# Side-chain swaps in a nanobody against ALKBH5

The target was the RNA demethylase ALKBH5 (UniProt Q08BA6).

Target sequence: ESEYEERRDAEARRVKSGIKQASIFTLEECARIEAKIDEVVAKADKGLYREHTVDRAPLRNKYFFGEGYTYGAQLEKRGPGQERLYSKGEVDDIPDWVHELVIDRLVTHGVIPEGFVNSAVINDYQPGGCIVSHVDPIHIFERPIVSVSFFSDSALCFGCKFLFKPIRVSEPVLHLPVRRGSVTVLSGYAADDITHCIRPQDIKERRAVIILRKTRADAPRLDS

Starting nanobody, numbered sequentially along the chain: EVQLVESGGGLVKPGGSLRLSCAASGRTFQEYAAAWFRQAPGKEREFVSAIWGSGSTTYADSVKGRFTISRDNAKNSLYLQMNSLRAEDTAVYYCAADYWVMMGYLPEEYDYWGQGTLVTVSS

Computed backbone of the complex, before any changes:
């Protein structure tokens, strides 16, 4: 108990050392951005985006802009390092409003350098939606990984693991609040050395996140 | 830099109400996470409530339903409406603020602090 708790607390501190959060976006700015997210959803529902821009799953849709990549059922081979960028032109460009309302604000506040972002994804969750434990692919994306939360508050859980004989899901090492309008910056241990997920019980209301990343120059591309 | 000045403290009977104010100067307050903490004599500073730039709020369990945090961005001010006051609410109340606030309830997350305003709840 004591040694286990000490190791768990030490890992939580190590995860926290790779996380920064900021309360940058005001209520009015959040409302404006959320309206734009609704426009993306409506445009996608009309089939007006390129095929690989939109990825639909139960209670969670993803909208890839600038760059998109294969994952899950889209992979031809299983295992770490198998994700690939789609060919140029297979996803829609990052909309101007994402630059104007989100990226430029982050640059002004010193969160990321100008010109850093070339990939933006919007994940849109309905109540009870989730994303399983993963690491954003190290061979595809540079660090930091930057996200901004919208619509409702939720939490990002670190270190949930599946144990076998019998199958059990571990408690998170860290249950990190991700509040509406807040910016979360992942680097170091938090980005590279531990998984993160969102549990269904942490999505109580519609929630969206805009995730802003830079692809590596040597990131492998599908059919390359 | 941000300078924070609390006001509105005083003596009040149990069951009464007070409204605390925190005036910010220097920078626009609306982009900061802002919080109230309190410290009773001989006790550690404890979290009361926080509000984020988006309007998201968090409350300590001991004050939920009785206290309301709010902000007025035009006035660069933070408020704490305290209702149904109890003797155990007696403390010096501090406002705090920062951009870089993760959990919100940890005093070490805040770089900017006011000097405090005394609230005494007594028969």
């Amino acid at each position: 108990e004591s040694e286990y708790e000490e190791r768990r607390d030490a890992e939580a501190r190590r995860v926290k050392s790779g996380i920064k959060q900021a309360s940058i976006f005001t209520l009015e700015e959040c409302a404006r951005i959320e309206a734009k997210i609704d426009e993306v959803v409506a445009k996608a529902d009309k089939g007006l985006y390129r095929e690989h821009t939109v990825d639909r799953a139960p209670l969670r849709n993803k909208y890839f802009f600038g760059e998109g990549y294969t994952y899950g059922a889209q992979l031809e081979k299983r295992g770490p390092g198998q994700e690939r960028l789609y060919s140029k032109g297979e996803v829609d460009d990052i909309p101007d409003w994402v630059h104007e309302l989100v990226i430029d604000r982050l640059v002004t506040h010193g969160v990321i350098p100008e010109g850093f972002v070339n990939s933006a994804v919007i994940n849109d969750y309905q109540p009870g939606g989730c994303i399983v434990s993963h690491v954003d692919p190290i061979h595809i994306f540079e660090r930091p990984i930057v996200s901004v939360s919208f619509f409702s508050d939720s939490a990002l859980c670190f270190g949930c693991k599946f144990l076998f004989k019998p199958i059990r899901v571990s408690e998170p090492v860290l249950h990190l609040p991700v509040r509406r309008g807040s910016v979360t910056v992942l680097s170091g241990y938090a980005a590279d050395d531990i998984t993160h997920c969102i549990r269904p019980q942490d999505i109580k209301e519609r929630r969206a996140v805009i995730i802003l990343r830079k692809t590596r120059a040597d990131a492998p591309r599908l059919d390359s | 830099e941000v300078q924070l000045v609390e006001s509105g403290g005083g003596l009040v009977k149990p069951g009464g109400s007070l409204r605390l104010s925190c005036a910010a100067s220097g920078r626009t307050f609306q982009e900061y996470a802002a919080a109230w903490f309190r410290q009773a004599p001989g006790k550690e500073r404890e979290f009361v409530s926080a509000i984020w730039g988006s309007g998201s709020t968090t409350y300590a369990d001991s004050v939920k339903g009785r206290f309301t945090i709010s902000r007025d961005n035009a006035k660069n001010s933070l408020y704490l409406q305290m209702n149904s006051l109890r003797a155990e609410d007696t403390a010096v109340y501090y406002c705090a603020a920062d951009y870089w606030v993760m959990m919100g309830y940890l005093p070490e997350e805040y770089d900017y602090w006011g000097q405090g305003t005394l609230v005494t709840v007594s028969s």

All structures here were modelled, and the effects on binding were predicted from those models rather than measured.

1. For binding to the target, M103→D in the binder's CDR3 was predicted to be strongly detrimental. In the starting design, M103 lay against target P177 and made a backbone hydrogen bond to target R179. With aspartate there, the nanobody could not be placed reliably. A short, charged side chain is costly to strip of water, and it probably made a poor partner for the nonpolar proline ring. The starting design remained the reference, the best design so far and the basis for the next swap.

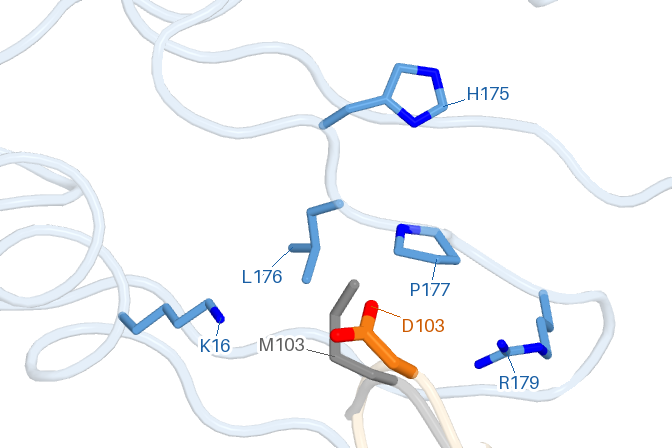
M103→D near target K16, L176, P177 and R179, with the old side chain in gray, the new one in orange and target residues in blue. In every panel, a dashed line is a polar contact in that particular model; the text follows the consensus of the predictions, so the two can differ.

2. Y99→H, also in CDR3, greatly improved predicted affinity for the target. The tyrosine had paired its backbone with that of target S23 and leaned on target H109. Histidine kept the pairing and, although it lost the H109 contact in this model, added a hydrogen bond to the S23 backbone. Binder E31 also settled against target I24. The smaller ring, with nitrogens able to hydrogen-bond, may have fitted better beside the target's main chain. This variant became the reference.

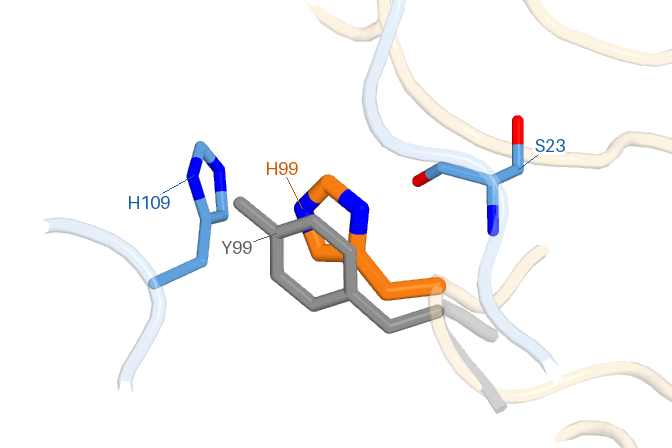
Y99→H, shown with target S23 and H109.

3. E31→W in CDR1 was a large loss for modelled binding. The glutamate had formed a salt bridge with target R105, hydrogen-bonded to target H109, touched I24 and bonded through its backbone to S23. Tryptophan simply rested against I24 and H109. Its neighbours shifted too: binder Q30 left target T26, binder S54 lost its backbone bond to target F25, and binder H99 gave up its added bond to S23. New contacts from binder S56 and H99 did not compensate. The bulky indole seems to have disturbed the seating of the surrounding loops, and the swap was dropped.

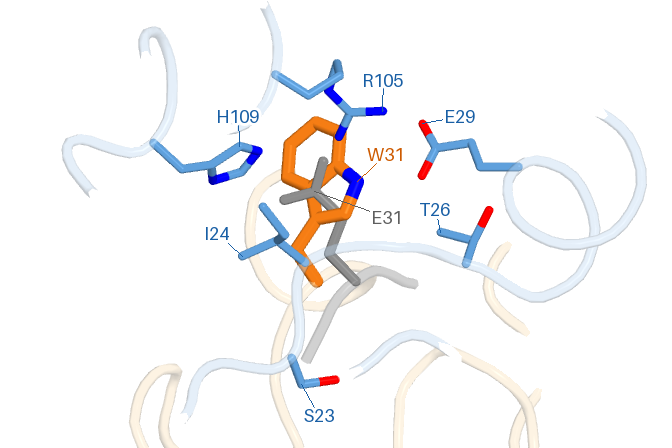
E31→W among target S23, I24, T26, E29, R105 and H109.

4. After M103→E, the binder was expected to hold the target far more loosely than the reference did. Where methionine had contacted target P177 and R179, glutamate left no trustworthy arrangement to inspect. It reaches further than aspartate and is close to methionine in length, so the shared problem was more likely the carboxylate than the reach. The reference kept M103.

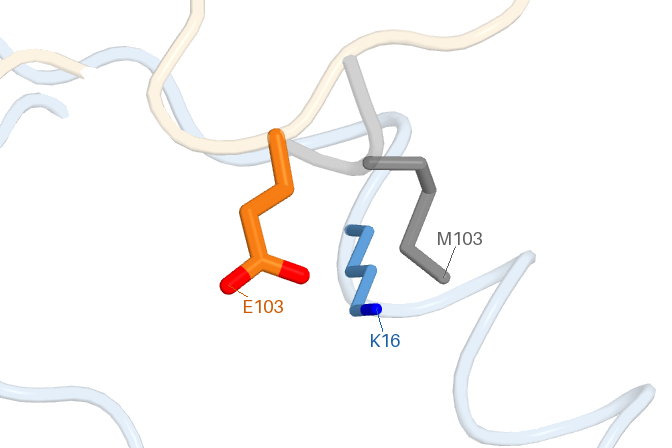
M103→E with target K16, the old binder superimposed on the new pose.

5. As a result of M103→F, computed affinity increased. Phenylalanine preserved the contact with target P177 and the backbone hydrogen bond to R179, and it also reached target K16 and L176. A broad, flat ring plausibly covered more of the nonpolar surface offered by the proline, the leucine and the lysine's aliphatic stem. Elsewhere, binder E31 came close to the like-charged target E29, but any repulsion was too small to cancel the gain. The variant carrying H99 and F103 became the reference.

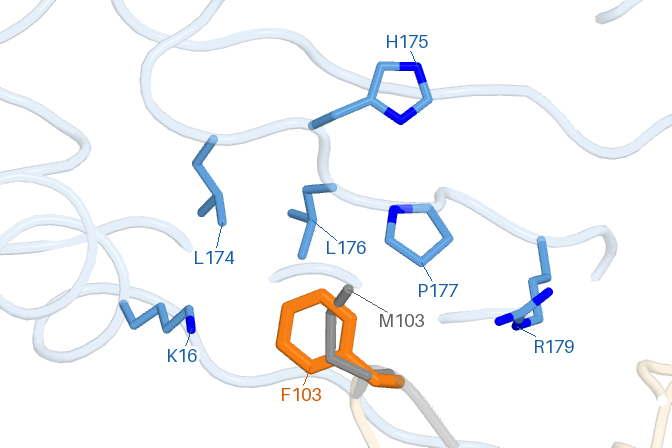
M103→F beside target K16, L174, H175, L176, P177 and R179.

6. Under S54→A in CDR2, the binder's predicted affinity did not move appreciably. Serine had paired backbones with target F25, lain against target R180 and hydrogen-bonded to the R180 backbone. Alanine lost that last bond, kept the rest and touched target C30, while binder A33 gained a backbone hydrogen bond to target S23. Either the hydroxyl was worth little or the new contacts offset its removal. The reference stayed as it was, with S54.

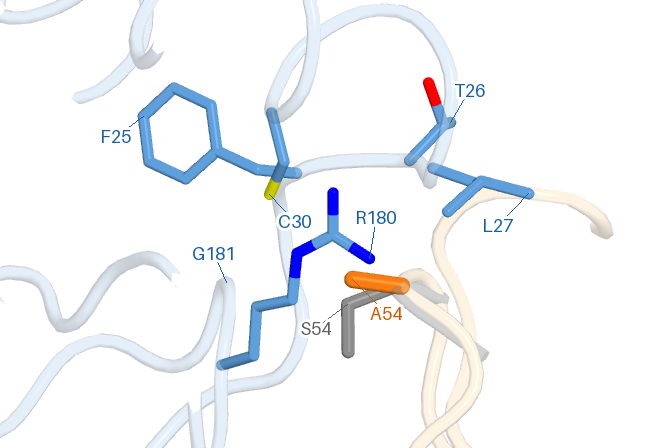
S54→A, shown with target F25, T26, L27, C30 and R180.

7. W100→V in CDR3 was highly detrimental to predicted binding. The tryptophan had spread across target K20, Q21, A22 and V111, whereas valine only grazed Q21 and A22. Binder E31 also lost its salt bridge to target R105, along with its closeness to target E29. Valine is hydrophobic too, so what mattered was probably the indole's area and reach, which a short, branched side chain cannot supply. W100 was retained.

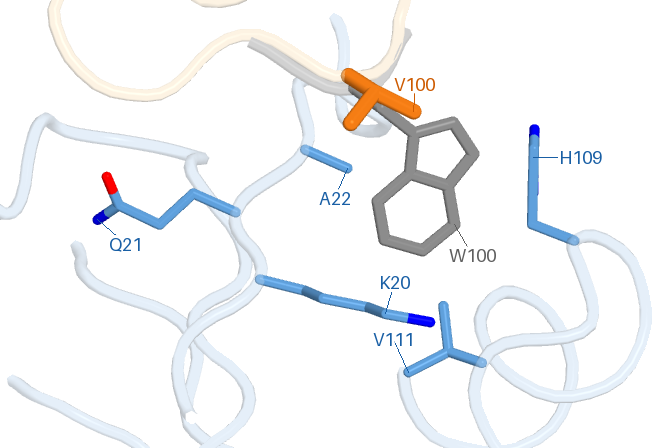
W100→V with target K20, Q21, A22, H109 and V111.

8. S54→W sharply weakened computed affinity for the target. Serine had sat close to the main chain of both target F25 and target R180, and the tryptophan variant found no convincing way to dock. Since alanine had been tolerated, the missing hydroxyl was an unlikely cause. More probably, the space between these stretches of the target could not take an indole. The reference was unchanged.

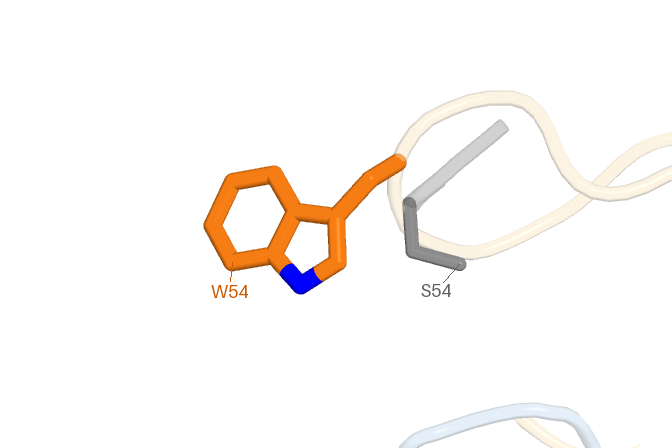
S54→W, with the old binder overlaid on the new pose and no target residue near enough to draw.

9. S54→G was a gain for predicted binding. Glycine kept the backbone pairing with target F25 and used its own main chain to hydrogen-bond to target R180, replacing serine's contacts with that residue. This exchange alone does not clearly explain the improvement. Glycine allows backbone angles that other residues disfavor, and it may have let the loop sit more comfortably than serine or alanine could. G54 joined H99 and F103 in the new reference.

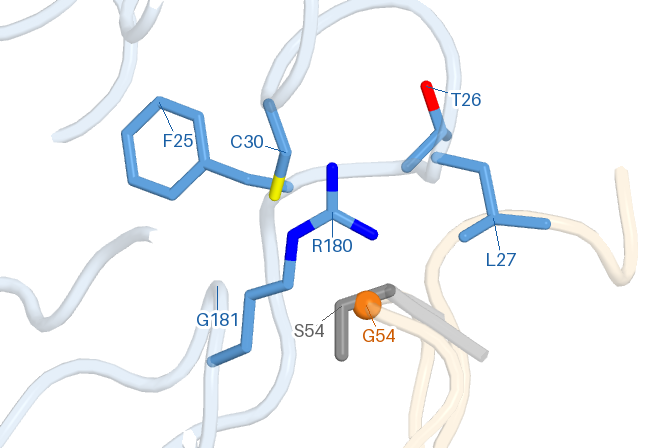
S54→G among target F25, T26, L27, C30 and R180.

10. After H99→N, the modelled binder held on much more loosely than the reference. In the reference, histidine paired backbones with target S23, made its additional bond to the S23 main chain and now also rested against target H109. Asparagine kept no consistent contact with the target, and the nanobody took up a different pose. An amide can mimic some of histidine's hydrogen bonding, so the result suggested that the ring's shape and reach mattered as well. H99 stayed.

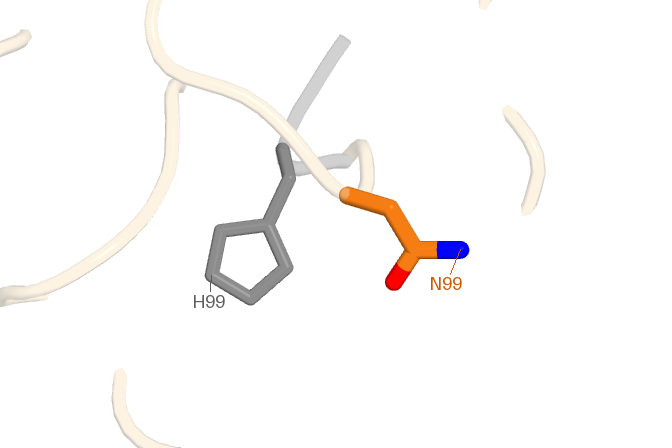
H99→N, with the old binder superimposed on the new pose and no target residue within drawing range.

11. With E31→T, predicted affinity held about level. Threonine kept the backbone hydrogen bond to target S23 and the contact with I24, and it also touched target F25. It gave up the salt bridge to target R105 and the hydrogen bond to H109, while binder G54 lost its backbone pairing with F25. Removing the negative charge beside target E29 may have helped balance those losses. The salt bridge thus appeared dispensable, which pointed again to bulk as the trouble with tryptophan here. The reference kept E31.

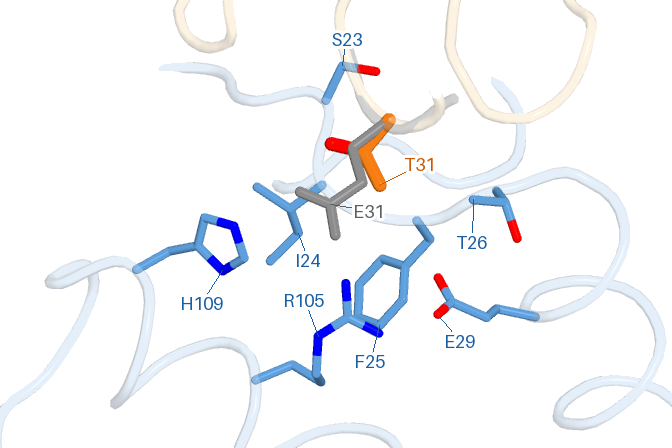
E31→T beside target S23, I24, F25, E29, R105 and H109.

12. Under G54→R, the binder's expected affinity moved steeply downward. Glycine had made backbone hydrogen bonds to target F25 and R180, but arginine yielded no dependable complex. As with tryptophan, a large side chain probably could not fit where the loop ran so close to the target. A positive charge next to target R179 and R180 may have added to the penalty. The swap was not carried forward.

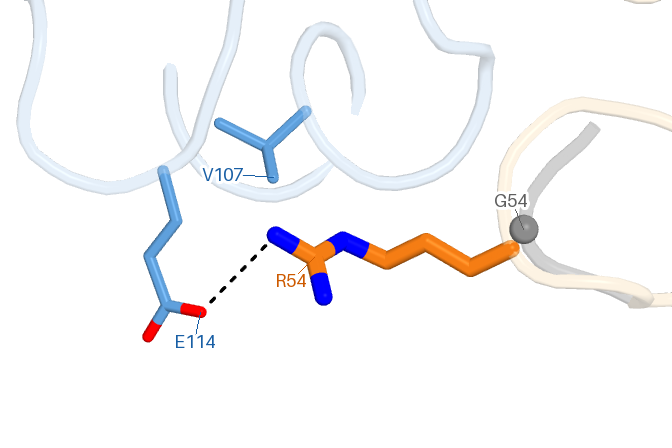
G54→R with target V107 and E114, the old binder overlaid on the new pose.

13. For binding to the target, W52→M in CDR2 was computed to be severely detrimental. The tryptophan had lain against target R179, and with methionine the binder's placement became uncertain. An indole offers arginine a broad, electron-rich face that a flexible thioether chain lacks. It may also have braced CDR2, though the models could not separate these roles. W52 remained in the reference.

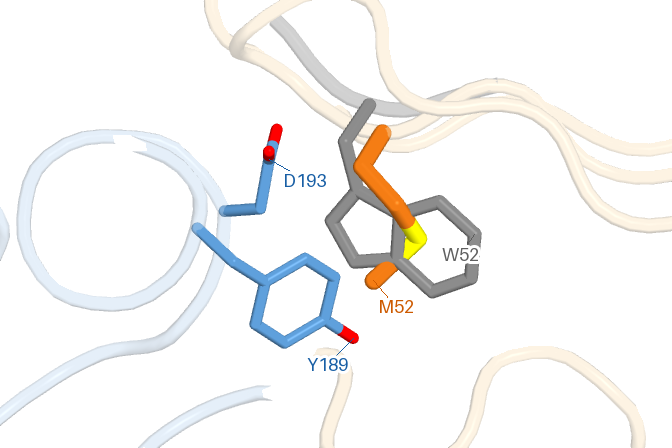
W52→M with target Y189 and D193, the old binder superimposed on the new pose.

14. G53→H, next door in CDR2, greatly weakened predicted affinity. The glycine backbone had hydrogen-bonded to target S23 and to the main chain of target L27, whereas the histidine variant gave no well-defined binding mode. Such bonds require a close approach, which an added ring probably obstructed, either directly or by reshaping the turn. The reference kept G53.

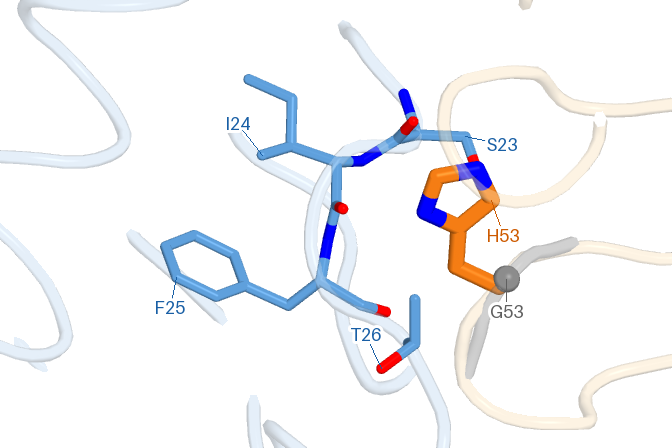
G53→H, shown with target S23, I24, F25 and T26.

The best design overall was variant 9, which combined Y99→H, M103→F and S54→G and was predicted to bind far better than the starting nanobody.

Final sequence: EVQLVESGGGLVKPGGSLRLSCAASGRTFQEYAAAWFRQAPGKEREFVSAIWGGGSTTYADSVKGRFTISRDNAKNSLYLQMNSLRAEDTAVYYCAADHWVMFGYLPEEYDYWGQGTLVTVSS

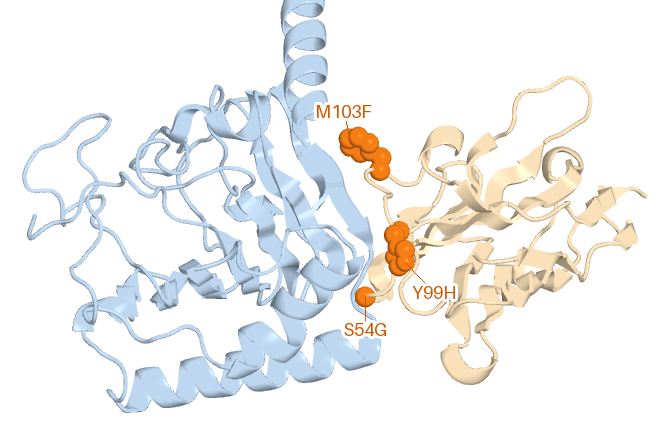
The whole final complex, with the target in pale blue, the binder in pale orange and the side chains that differ from the start as orange spheres.

The predictions favored a binder that brought its main chain right up to the target's. Binder V101 paired backbones with target Q21, H99 with S23, G54 with F25 and G53 with L27. In CDR2, that meant keeping side chains minimal. Glycine did best at binder position 54, serine and alanine were tolerated, and glycine far outperformed histidine at 53. At binder position 99, histidine's compact, hydrogen-bonding ring was strongly preferred to both tyrosine and asparagine.

Around those backbone contacts, the models favored aromatic surfaces: binder W100 over target K20, Q21, A22 and V111, binder W52 against target R179, and binder F103 on target K16, L176 and P177. Binder position 31 accepted glutamate or threonine about equally. Binder S56, V101 and M102 also contacted the target, but they were never swapped, so their preferences remained untested. The changes to avoid, by these predictions, were an acidic residue at 103, a bulky one at 31, 53 or 54, and the loss of the ring at 52, 99 or 100.